The target is 5-formyltetrahydrofolate cyclo-ligase from Carnobacteriaceae.

Target sequence: MTKKEVRRHVLSKLCAISKERRYCVEQFFSEQLQCLPQWKEAQTVGITLSMFPEWETRGIIQLAIEQGKRIALPKVLTKEKMIFVYYALEDSVKKSVFGVEEPLGDDEVEHIDLLIVPGVAFNDKGYRLGFGGGYYDRYLASFKGNTVSFVSKEQCVDFPIEKHDIPVQQLIIENVGEYRV

Starting nanobody, numbered sequentially along the chain: QVQLQESGGGLVQAGGSLRLSCAASGNTGILFLMGWYRQAPGKERELVASIRYDGSANYADSVKGRFTISRDNAKNTVYLQMNSLKPEDTAVYYCAASERYSELILPYYESGFDYWGQGTQVTVSS

Structure prediction before any mutation:
């Protein structure tokens, strides 16, 4: 399967997940994340404001803030460049007419301890298939902090790997009775 | 290829209502974003409303509270319920859709839509 075919296939599966299963999977991801030393020790966490069918991140963002952590949100500057900016609650994002939430601030983060990396599909070696824009692939090339991704069973799929792709350091895999790195 | 077919346009008196429909056909992936644009004579095309696959809707300020966008994902169909119509709502209304999941709305892209319908006329008499 091509990368495009894999994206269509996995996104279709993610859209078909019941509300009950999504809730359970999201609770599992939150619980497992909180057990990681990378989470417990992190002072600044990079994460997206998720859009369906991504796993919901707003609960994790609120939890991080309640624990005294700072949140960094991605902000696209050019076709090829993405930075992370600090999140302050209420006034720090705006919603476009297309429903995309974008951070308003210009306060670029200098250091992220833990980056929660989104993806469509993941293989068993931690390589991810992204959304096709290459932003995280370019960002990860020089990123020095810890990386983690949430992976449901629907997202475990083989796909072509490029020579310069960067694997995520740790996967939180939803699989009853098993967990892998 | 994907084709978008609008219906439901027409002539209506001010204060009246119309319901537009747009059905997508052809070989699609999931249409994560669907929406309505309008273009009045001598004016630029403007976004009226958009709706994501999960039902999240967004509206232009000029139509908030009067128009409601909805979609039926099983039918690949988007609807625009237009109430309390005003003469300034007179325009050709265009359906639009996109398969793009992420990066649909980048600062450097003016349109997030891959597919466009041919338009349906809405005329609101005073």

All the structures and binding effects described here are computed, not measured.

## Candidate 1

The template, meaning the best design so far, is initially the starting nanobody. It gets asparagine in place of Ile30 (CDR1) and tryptophan in place of Tyr101 (CDR3). Ile30 rests on target Ser12 and Cys15, while Tyr101 hydrogen-bonds to the target's Met51 backbone and lies against Phe52, Pro53, Glu54 and Phe131.

When these changes are introduced, predicted binding weakens. Asn30 keeps only Cys15, and Trp101 keeps the packing but drops the hydrogen bond. A shorter, polar side chain at 30 or extra bulk at 101 could be responsible.

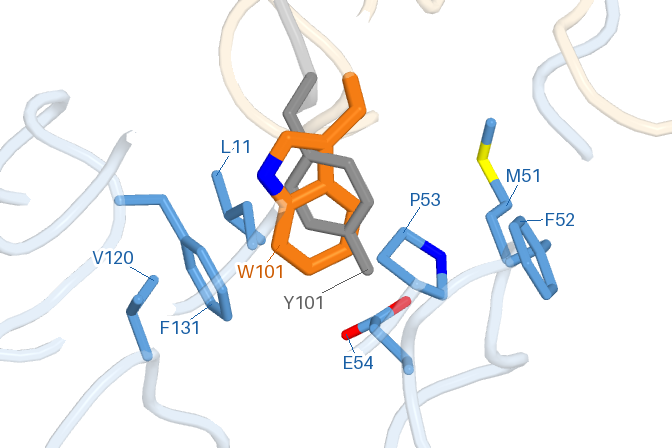
Tryptophan in place of Tyr101 near target Met51, Phe52 and Phe131, with the old side chain gray, the new one orange and target residues blue. Only one of the repeated predictions is pictured each time, with dashes for its possible hydrogen bonds; a bond that most other predictions lack is treated as absent in the text.

## Candidate 2

Aspartate goes in place of Ile30, which touches target Ser12 and Cys15, and methionine in place of Asp54 (CDR2), which touches target Phe52.

Compared with the template, this pair is predicted to reduce affinity sharply. No reliable binding pose emerges. Pressing a carboxylate against that helix may cost too much lost hydration, though Met54 could also be at fault.

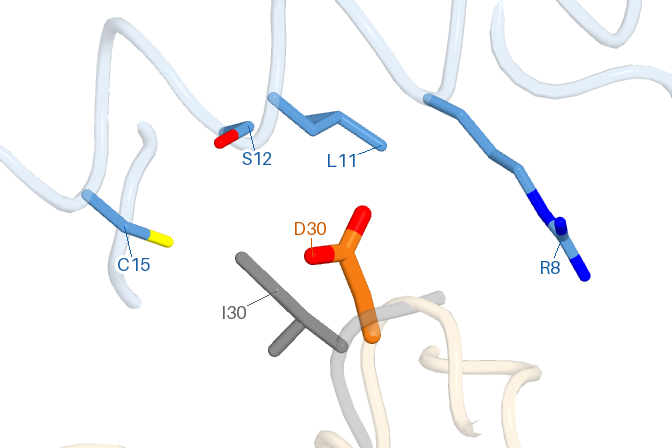
Aspartate in place of Ile30, overlaid on the template's pose, near target Leu11, Ser12 and Cys15.

## Candidate 3

Here it's valine in place of Ile30 and methionine in place of Tyr53 (CDR2). Both old residues touch target Cys15, with Ile30 also reaching Ser12 and Tyr53 reaching Phe52.

I'd call this a predicted loser for binding. Both replacements keep those partners, but binder Glu103 now sits near the like-charged target Glu54. That repulsion, or thinner packing from the smaller side chains, may explain it.

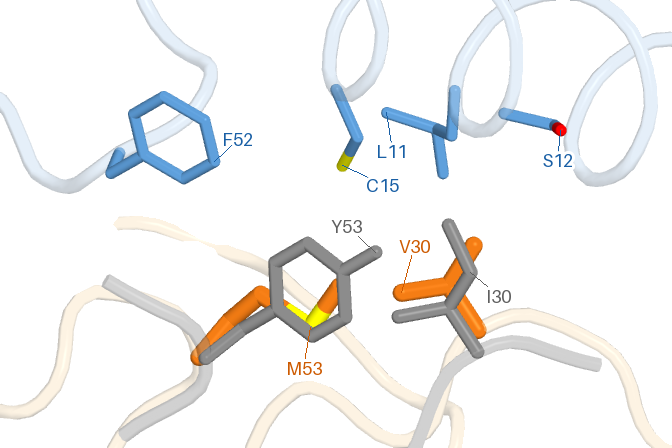
Valine in place of Ile30 and methionine in place of Tyr53, near target Ser12, Cys15 and Phe52.

## Candidate 4

This one has tryptophan in place of Tyr53, which lies on target Cys15 and Phe52, and leucine in place of Glu103 (CDR3), which has no consistent partner.

Swapped into the template, these changes severely impair predicted binding. The pose becomes too uncertain to read contacts from. Tryptophan may be oversized for the tyrosine's spot, but I can't separate its effect from leucine's.

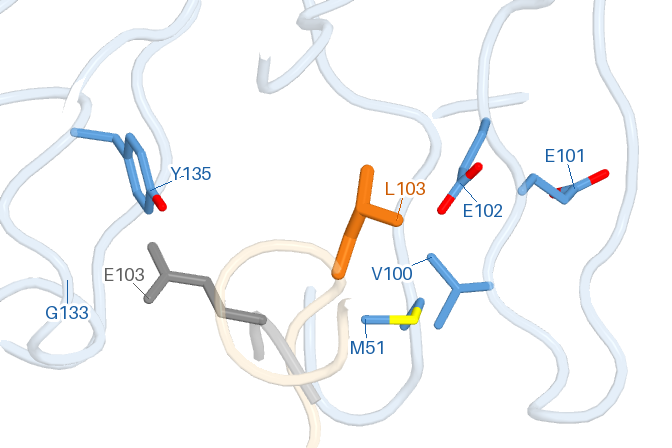
Leucine in place of Glu103, overlaid on the template's pose, near target Met51, Val100 and Tyr135.

## Candidate 5

Next come valine in place of Tyr53 and tyrosine in place of Ser102 (CDR3). Tyr53 spans target Cys15 and Phe52, and Ser102 sits against target Phe131.

Relative to the template, the modelled interaction is weaker. Val53 reaches only Phe52, and Tyr102 leaves Phe131 to graze target Met51 and Val100. Valine is probably too short to bridge its patch, and a ring may not fit where serine does.

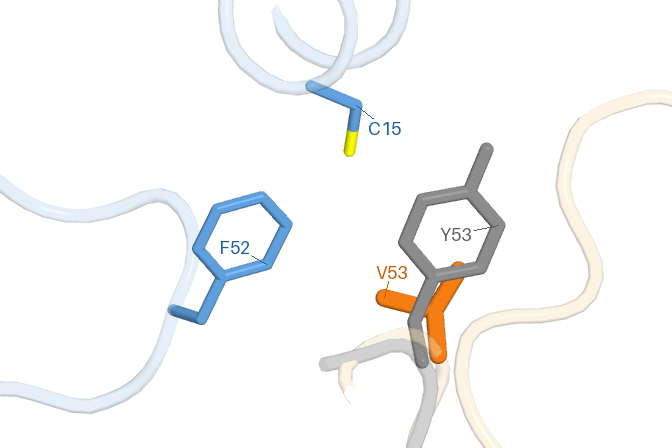
Valine in place of Tyr53, near target Cys15 and Phe52.

## Candidate 6

Proline goes in place of Tyr53, the contact for target Cys15 and Phe52, and tryptophan in place of Tyr101, which lies along target Met51 to Glu54 and Phe131.

When both enter the template, predicted binding is greatly weakened, and no dependable pose remains. Candidate 1 still docks with Trp101, so I suspect the proline, which removes an aromatic surface and constrains the CDR2 backbone.

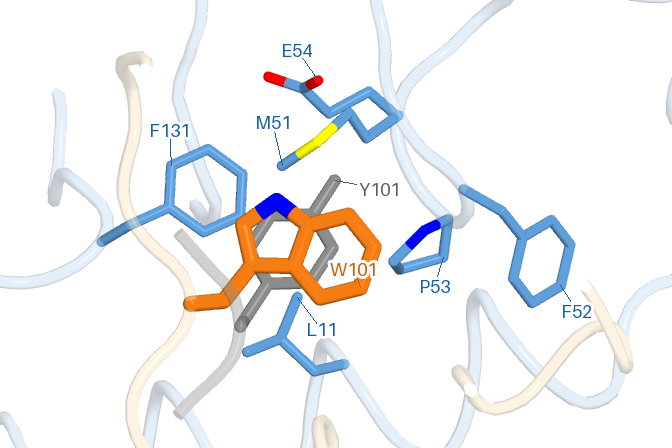
Tryptophan in place of Tyr101, near target Met51, Pro53 and Phe131.

## Candidate 7

The changes are leucine in place of Arg52 (CDR2), which leans on target Met51, and asparagine in place of Glu99 (CDR3), which forms a salt bridge with target Arg8.

Compared with the template, they are predicted to reduce affinity. Leu52 only brushes target Phe98 and Val100, and Asn99 has no stable partner. Both replacements are shorter and uncharged, so lost reach and the missing salt bridge are plausible causes.

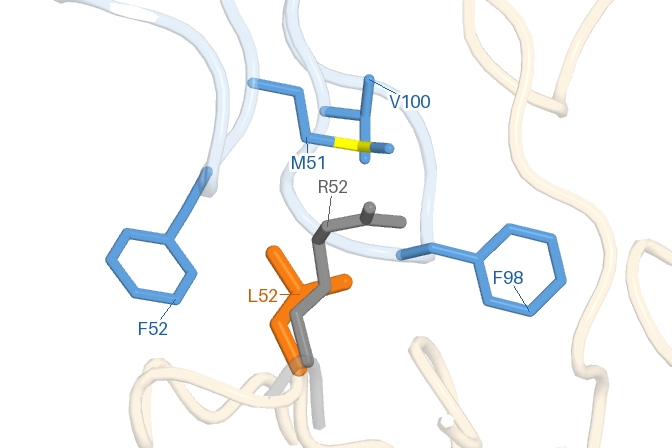
Leucine in place of Arg52, near target Met51, Phe98 and Val100.

## Candidate 8

Now take phenylalanine in place of Asn27 (CDR1), which just skims target Arg8, and aspartate in place of Pro107 (CDR3), which has no lasting contact.

I'd call the pair neutral for predicted binding, so the template stays. Phe27 finds no partner, while Asp107 hydrogen-bonds to target Tyr135. Exposed hydrogen bonds often gain little because they merely replace bonds to water, which may apply here.

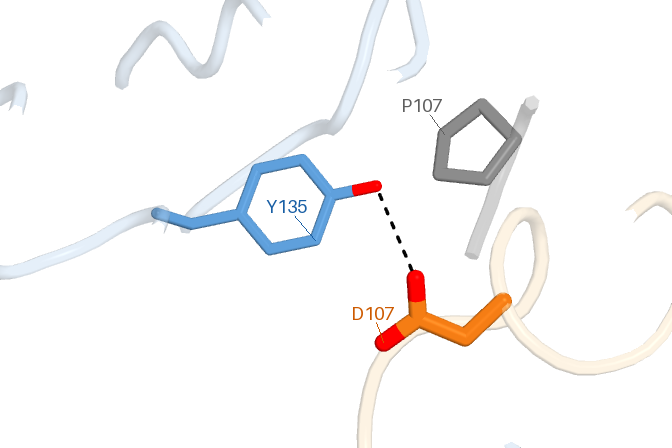
Aspartate in place of Pro107 near target Tyr135, with the old binder overlaid on the new pose.

## Candidate 9

Both changes are in CDR3: proline in place of Leu106, which makes no steady contact, and glycine in place of Tyr109, which grazes target Lys79.

Swapped in, they boost predicted binding, and this becomes the template. Pro106 settles on target Val76, and Gly109 lightly touches target Phe98. Binder Arg100 also gains target Phe131, and binder Tyr101 gains target Val120. Proline restricts a backbone and glycine permits tight turns, so together they may seat the loop better.

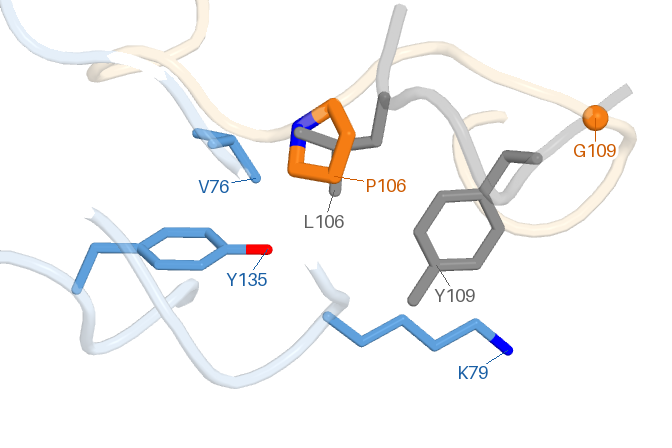
Proline in place of Leu106 and glycine in place of Tyr109, near target Val76, Lys79 and Tyr135.

## Candidate 10

Lysine goes in place of Ile30, on target Ser12 and Cys15, and phenylalanine in place of Tyr59 (CDR2), which has no regular contact.

Relative to the template, the predicted interaction is neither stronger nor weaker, and the changes aren't kept. Lys30 covers both of isoleucine's partners, and Phe59 remains unengaged. Lysine's long hydrocarbon stem can probably do the packing while its charge stays in water.

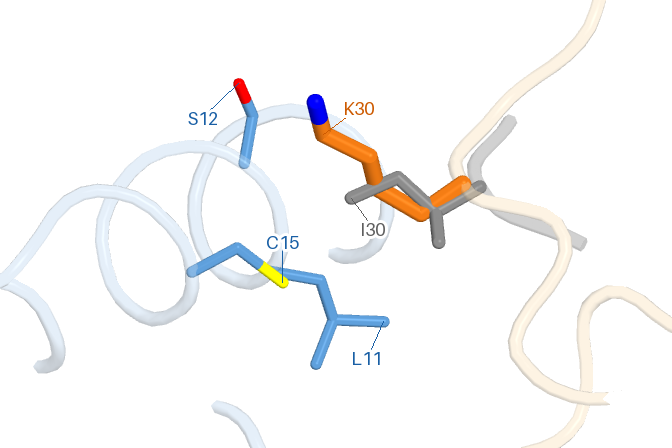
Lysine in place of Ile30, near target Leu11, Ser12 and Cys15.

## Candidate 11

This candidate has aspartate in place of Leu33 (CDR1), which touches target Phe98, and isoleucine in place of Pro106, which touches target Val76.

When these are introduced, modelled binding is much weaker. Asp33 stays against Phe98, Ile106 shifts to target Tyr135, and binder Arg52 loses a hydrogen bond to the Phe98 backbone. A carboxylate is a poor partner for an aromatic face, and removing proline may also loosen the loop.

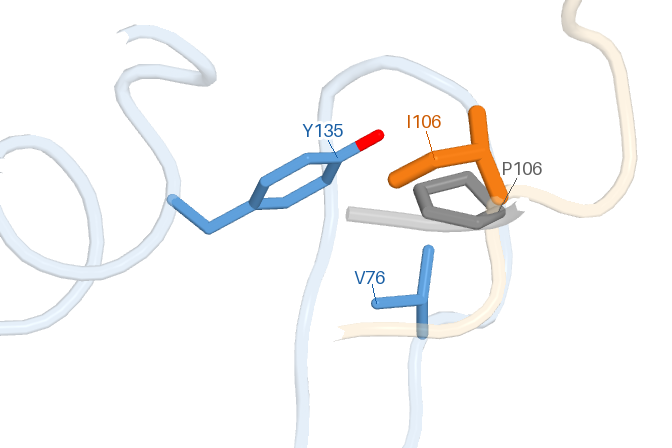
Isoleucine in place of Pro106, near target Val76 and Tyr135.

## Candidate 12

Within CDR3, asparagine goes in place of Arg100, which rests on target Phe131, and isoleucine in place of Gly112, which has no consistent contact.

Compared with the template, the pair is predicted to enhance affinity, and both changes carry forward. Ile112 lies against target Phe98, while Asn100 only skims Phe131. Binder Glu103 also gains a hydrogen bond to target Thr48. Covering Phe98 with a hydrophobic side chain is the likeliest benefit, though it isn't tested alone.

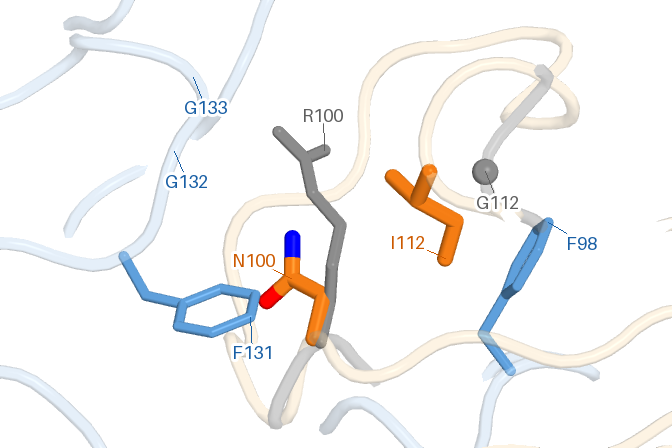
Asparagine in place of Arg100 and isoleucine in place of Gly112, near target Phe98 and Phe131.

## Candidate 13

Here we have arginine in place of Tyr101 and phenylalanine in place of Leu104 (CDR3). Tyr101 now touches target Leu11, Pro53, Glu54, Val120 and Phe131. Leu104 nestles among target Pro74, Val76, Met82, Tyr135 and Tyr136.

I'd call this combination a loser for predicted binding. Arg101 forms a salt bridge with Glu54 but gives up Leu11 and Val120. Phe104 keeps leucine's partners, and binder Glu103 loses its bond to target Thr48. The largely nonpolar site around 101 may disfavor a charge, or Phe104 may crowd its pocket.

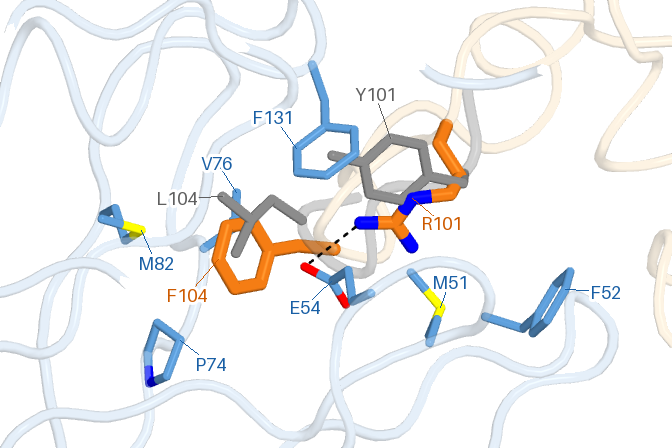
Arginine in place of Tyr101 and phenylalanine in place of Leu104, near target Glu54, Val76, Met82 and Phe131.

## Candidate 14

Aspartate goes in place of Thr28 (CDR1), which brushes target Arg8, and phenylalanine in place of Tyr101, whose partners include target Leu11, Pro53 and Phe131.

Swapped in, these changes leave predicted binding about the same, so the template stands. Phe101 keeps all of tyrosine's contacts, suggesting the hydroxyl is dispensable here. Asp28 forms a salt bridge with Arg8, but binder Asn27 loses its backbone hydrogen bond to that arginine, perhaps cancelling the gain.

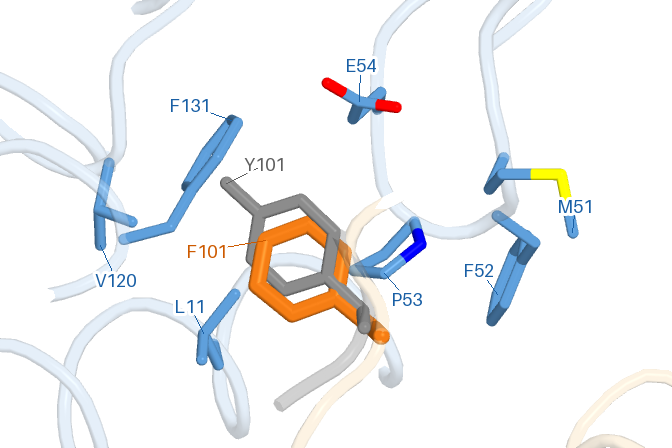
Phenylalanine in place of Tyr101, near target Leu11, Pro53, Val120 and Phe131.

## Candidate 15

The changes are tyrosine in place of Phe32 (CDR1), which sits on target Leu11, Cys15 and Pro53, and asparagine in place of Glu99, the salt-bridge partner of target Arg8.

Relative to the template, they make the predicted interaction far weaker. Tyr32 retains only Leu11, and Asn99 again finds no partner. The added hydroxyl probably fits this nonpolar patch badly, compounding the loss of the salt bridge.

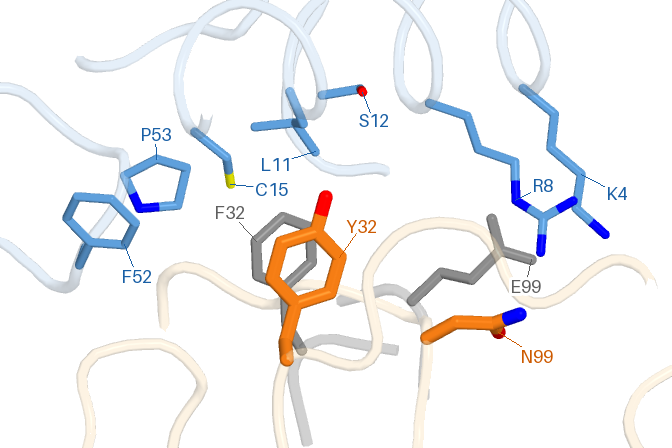
Tyrosine in place of Phe32 and asparagine in place of Glu99, near target Arg8, Leu11, Cys15 and Pro53.

## Candidate 16

Proline goes in place of Tyr101, in the site around target Leu11, Pro53 and Phe131, and serine in place of Glu103. That glutamate hydrogen-bonds to target Thr48 and touches Met51 and Val100, with the target's Glu54 close by.

When the pair is introduced, predicted binding improves, giving a new template. Pro101 holds Leu11, Pro53 and Phe131, and Ser103 keeps the Thr48 bond without the negative charge. Binder Asn100 gains a hydrogen bond to the target's Phe131 backbone, and binder Tyr115 gains one to target Arg8. Relieved repulsion and a stiffer loop may both contribute.

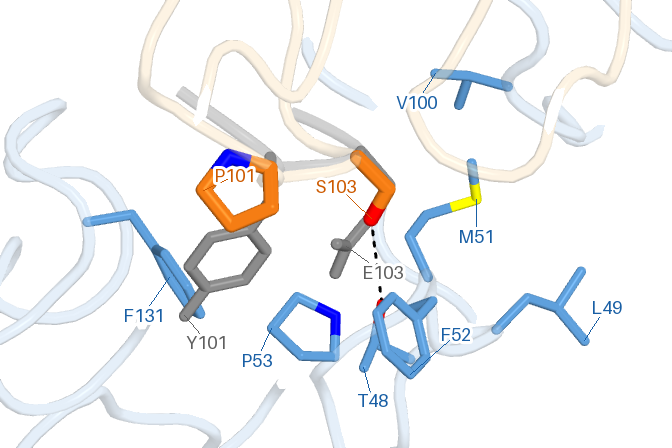
Proline in place of Tyr101 and serine in place of Glu103, near target Thr48, Met51, Pro53 and Phe131.

## Candidate 17

Asparagine goes in place of both Gly29 (CDR1), which grazes target Arg8, and Ser111 (CDR3), which grazes target Lys79.

Compared with the template, this is predicted to reduce affinity. Asn111 remains marginal. Asn29 presses on Arg8, which loses its hydrogen bonds to binder Asn27 and Tyr115, so the new side chain probably disturbs that network.

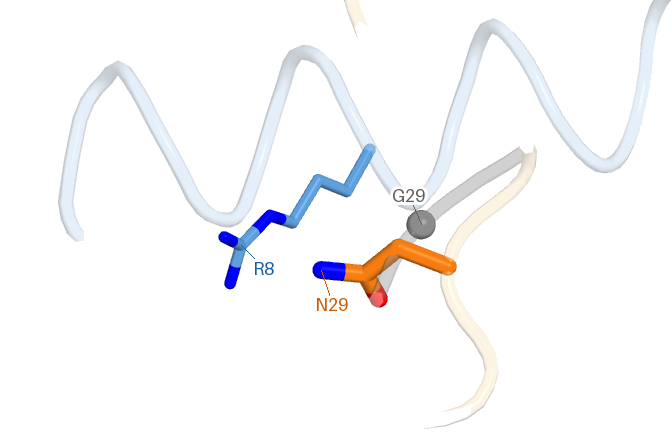
Asparagine in place of Gly29, near target Arg8.

## What the predictions favor

The best design is candidate 16, which combines Asn100, Pro101, Ser103, Pro106, Gly109 and Ile112, all in CDR3. Its modelled interface is confident, and its predicted binding is far better than the starting nanobody's.

Final sequence: QVQLQESGGGLVQAGGSLRLSCAASGNTGILFLMGWYRQAPGKERELVASIRYDGSANYADSVKGRFTISRDNAKNTVYLQMNSLKPEDTAVYYCAASENPSSLIPPYGESIFDYWGQGTQVTVSS

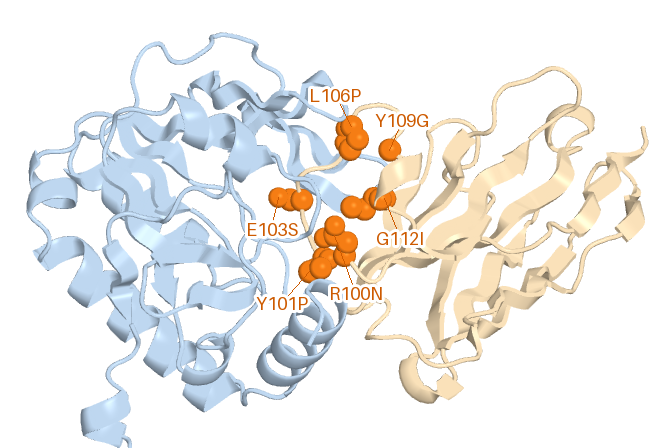
The final complex, with the target pale blue, the binder pale orange and side chains that differ from the start as orange spheres.

The predictions favor hydrophobic cover for the target's nonpolar patches. Binder Phe32 and Pro101 share the area around target Leu11 and Pro53, and binder Leu104 fills the pocket around target Val76, Met82 and Tyr136. Binder Leu47, Ile105, Ile112 and Phe113 surround target Phe98. Position 30 seems to need enough hydrocarbon to rest on target Cys15, and prolines at 101 and 106 may hold CDR3 in shape.

Among polar contacts, they favor binder Glu99 paired with target Arg8, a small, neutral hydrogen-bonding residue at 103 for target Thr48, and binder Ser50, Arg52 and Asn100 bonding to the target's backbone at Val97, Phe98 and Phe131, respectively.

Since every change comes paired with another, the cautions are inferences. Avoid aspartate at binder positions 30 and 33, a hydroxyl at 32, tryptophan or arginine at 101, and crowding target Arg8 from position 29. Keep binder Tyr53 too, as every candidate that replaces it is predicted to bind worse.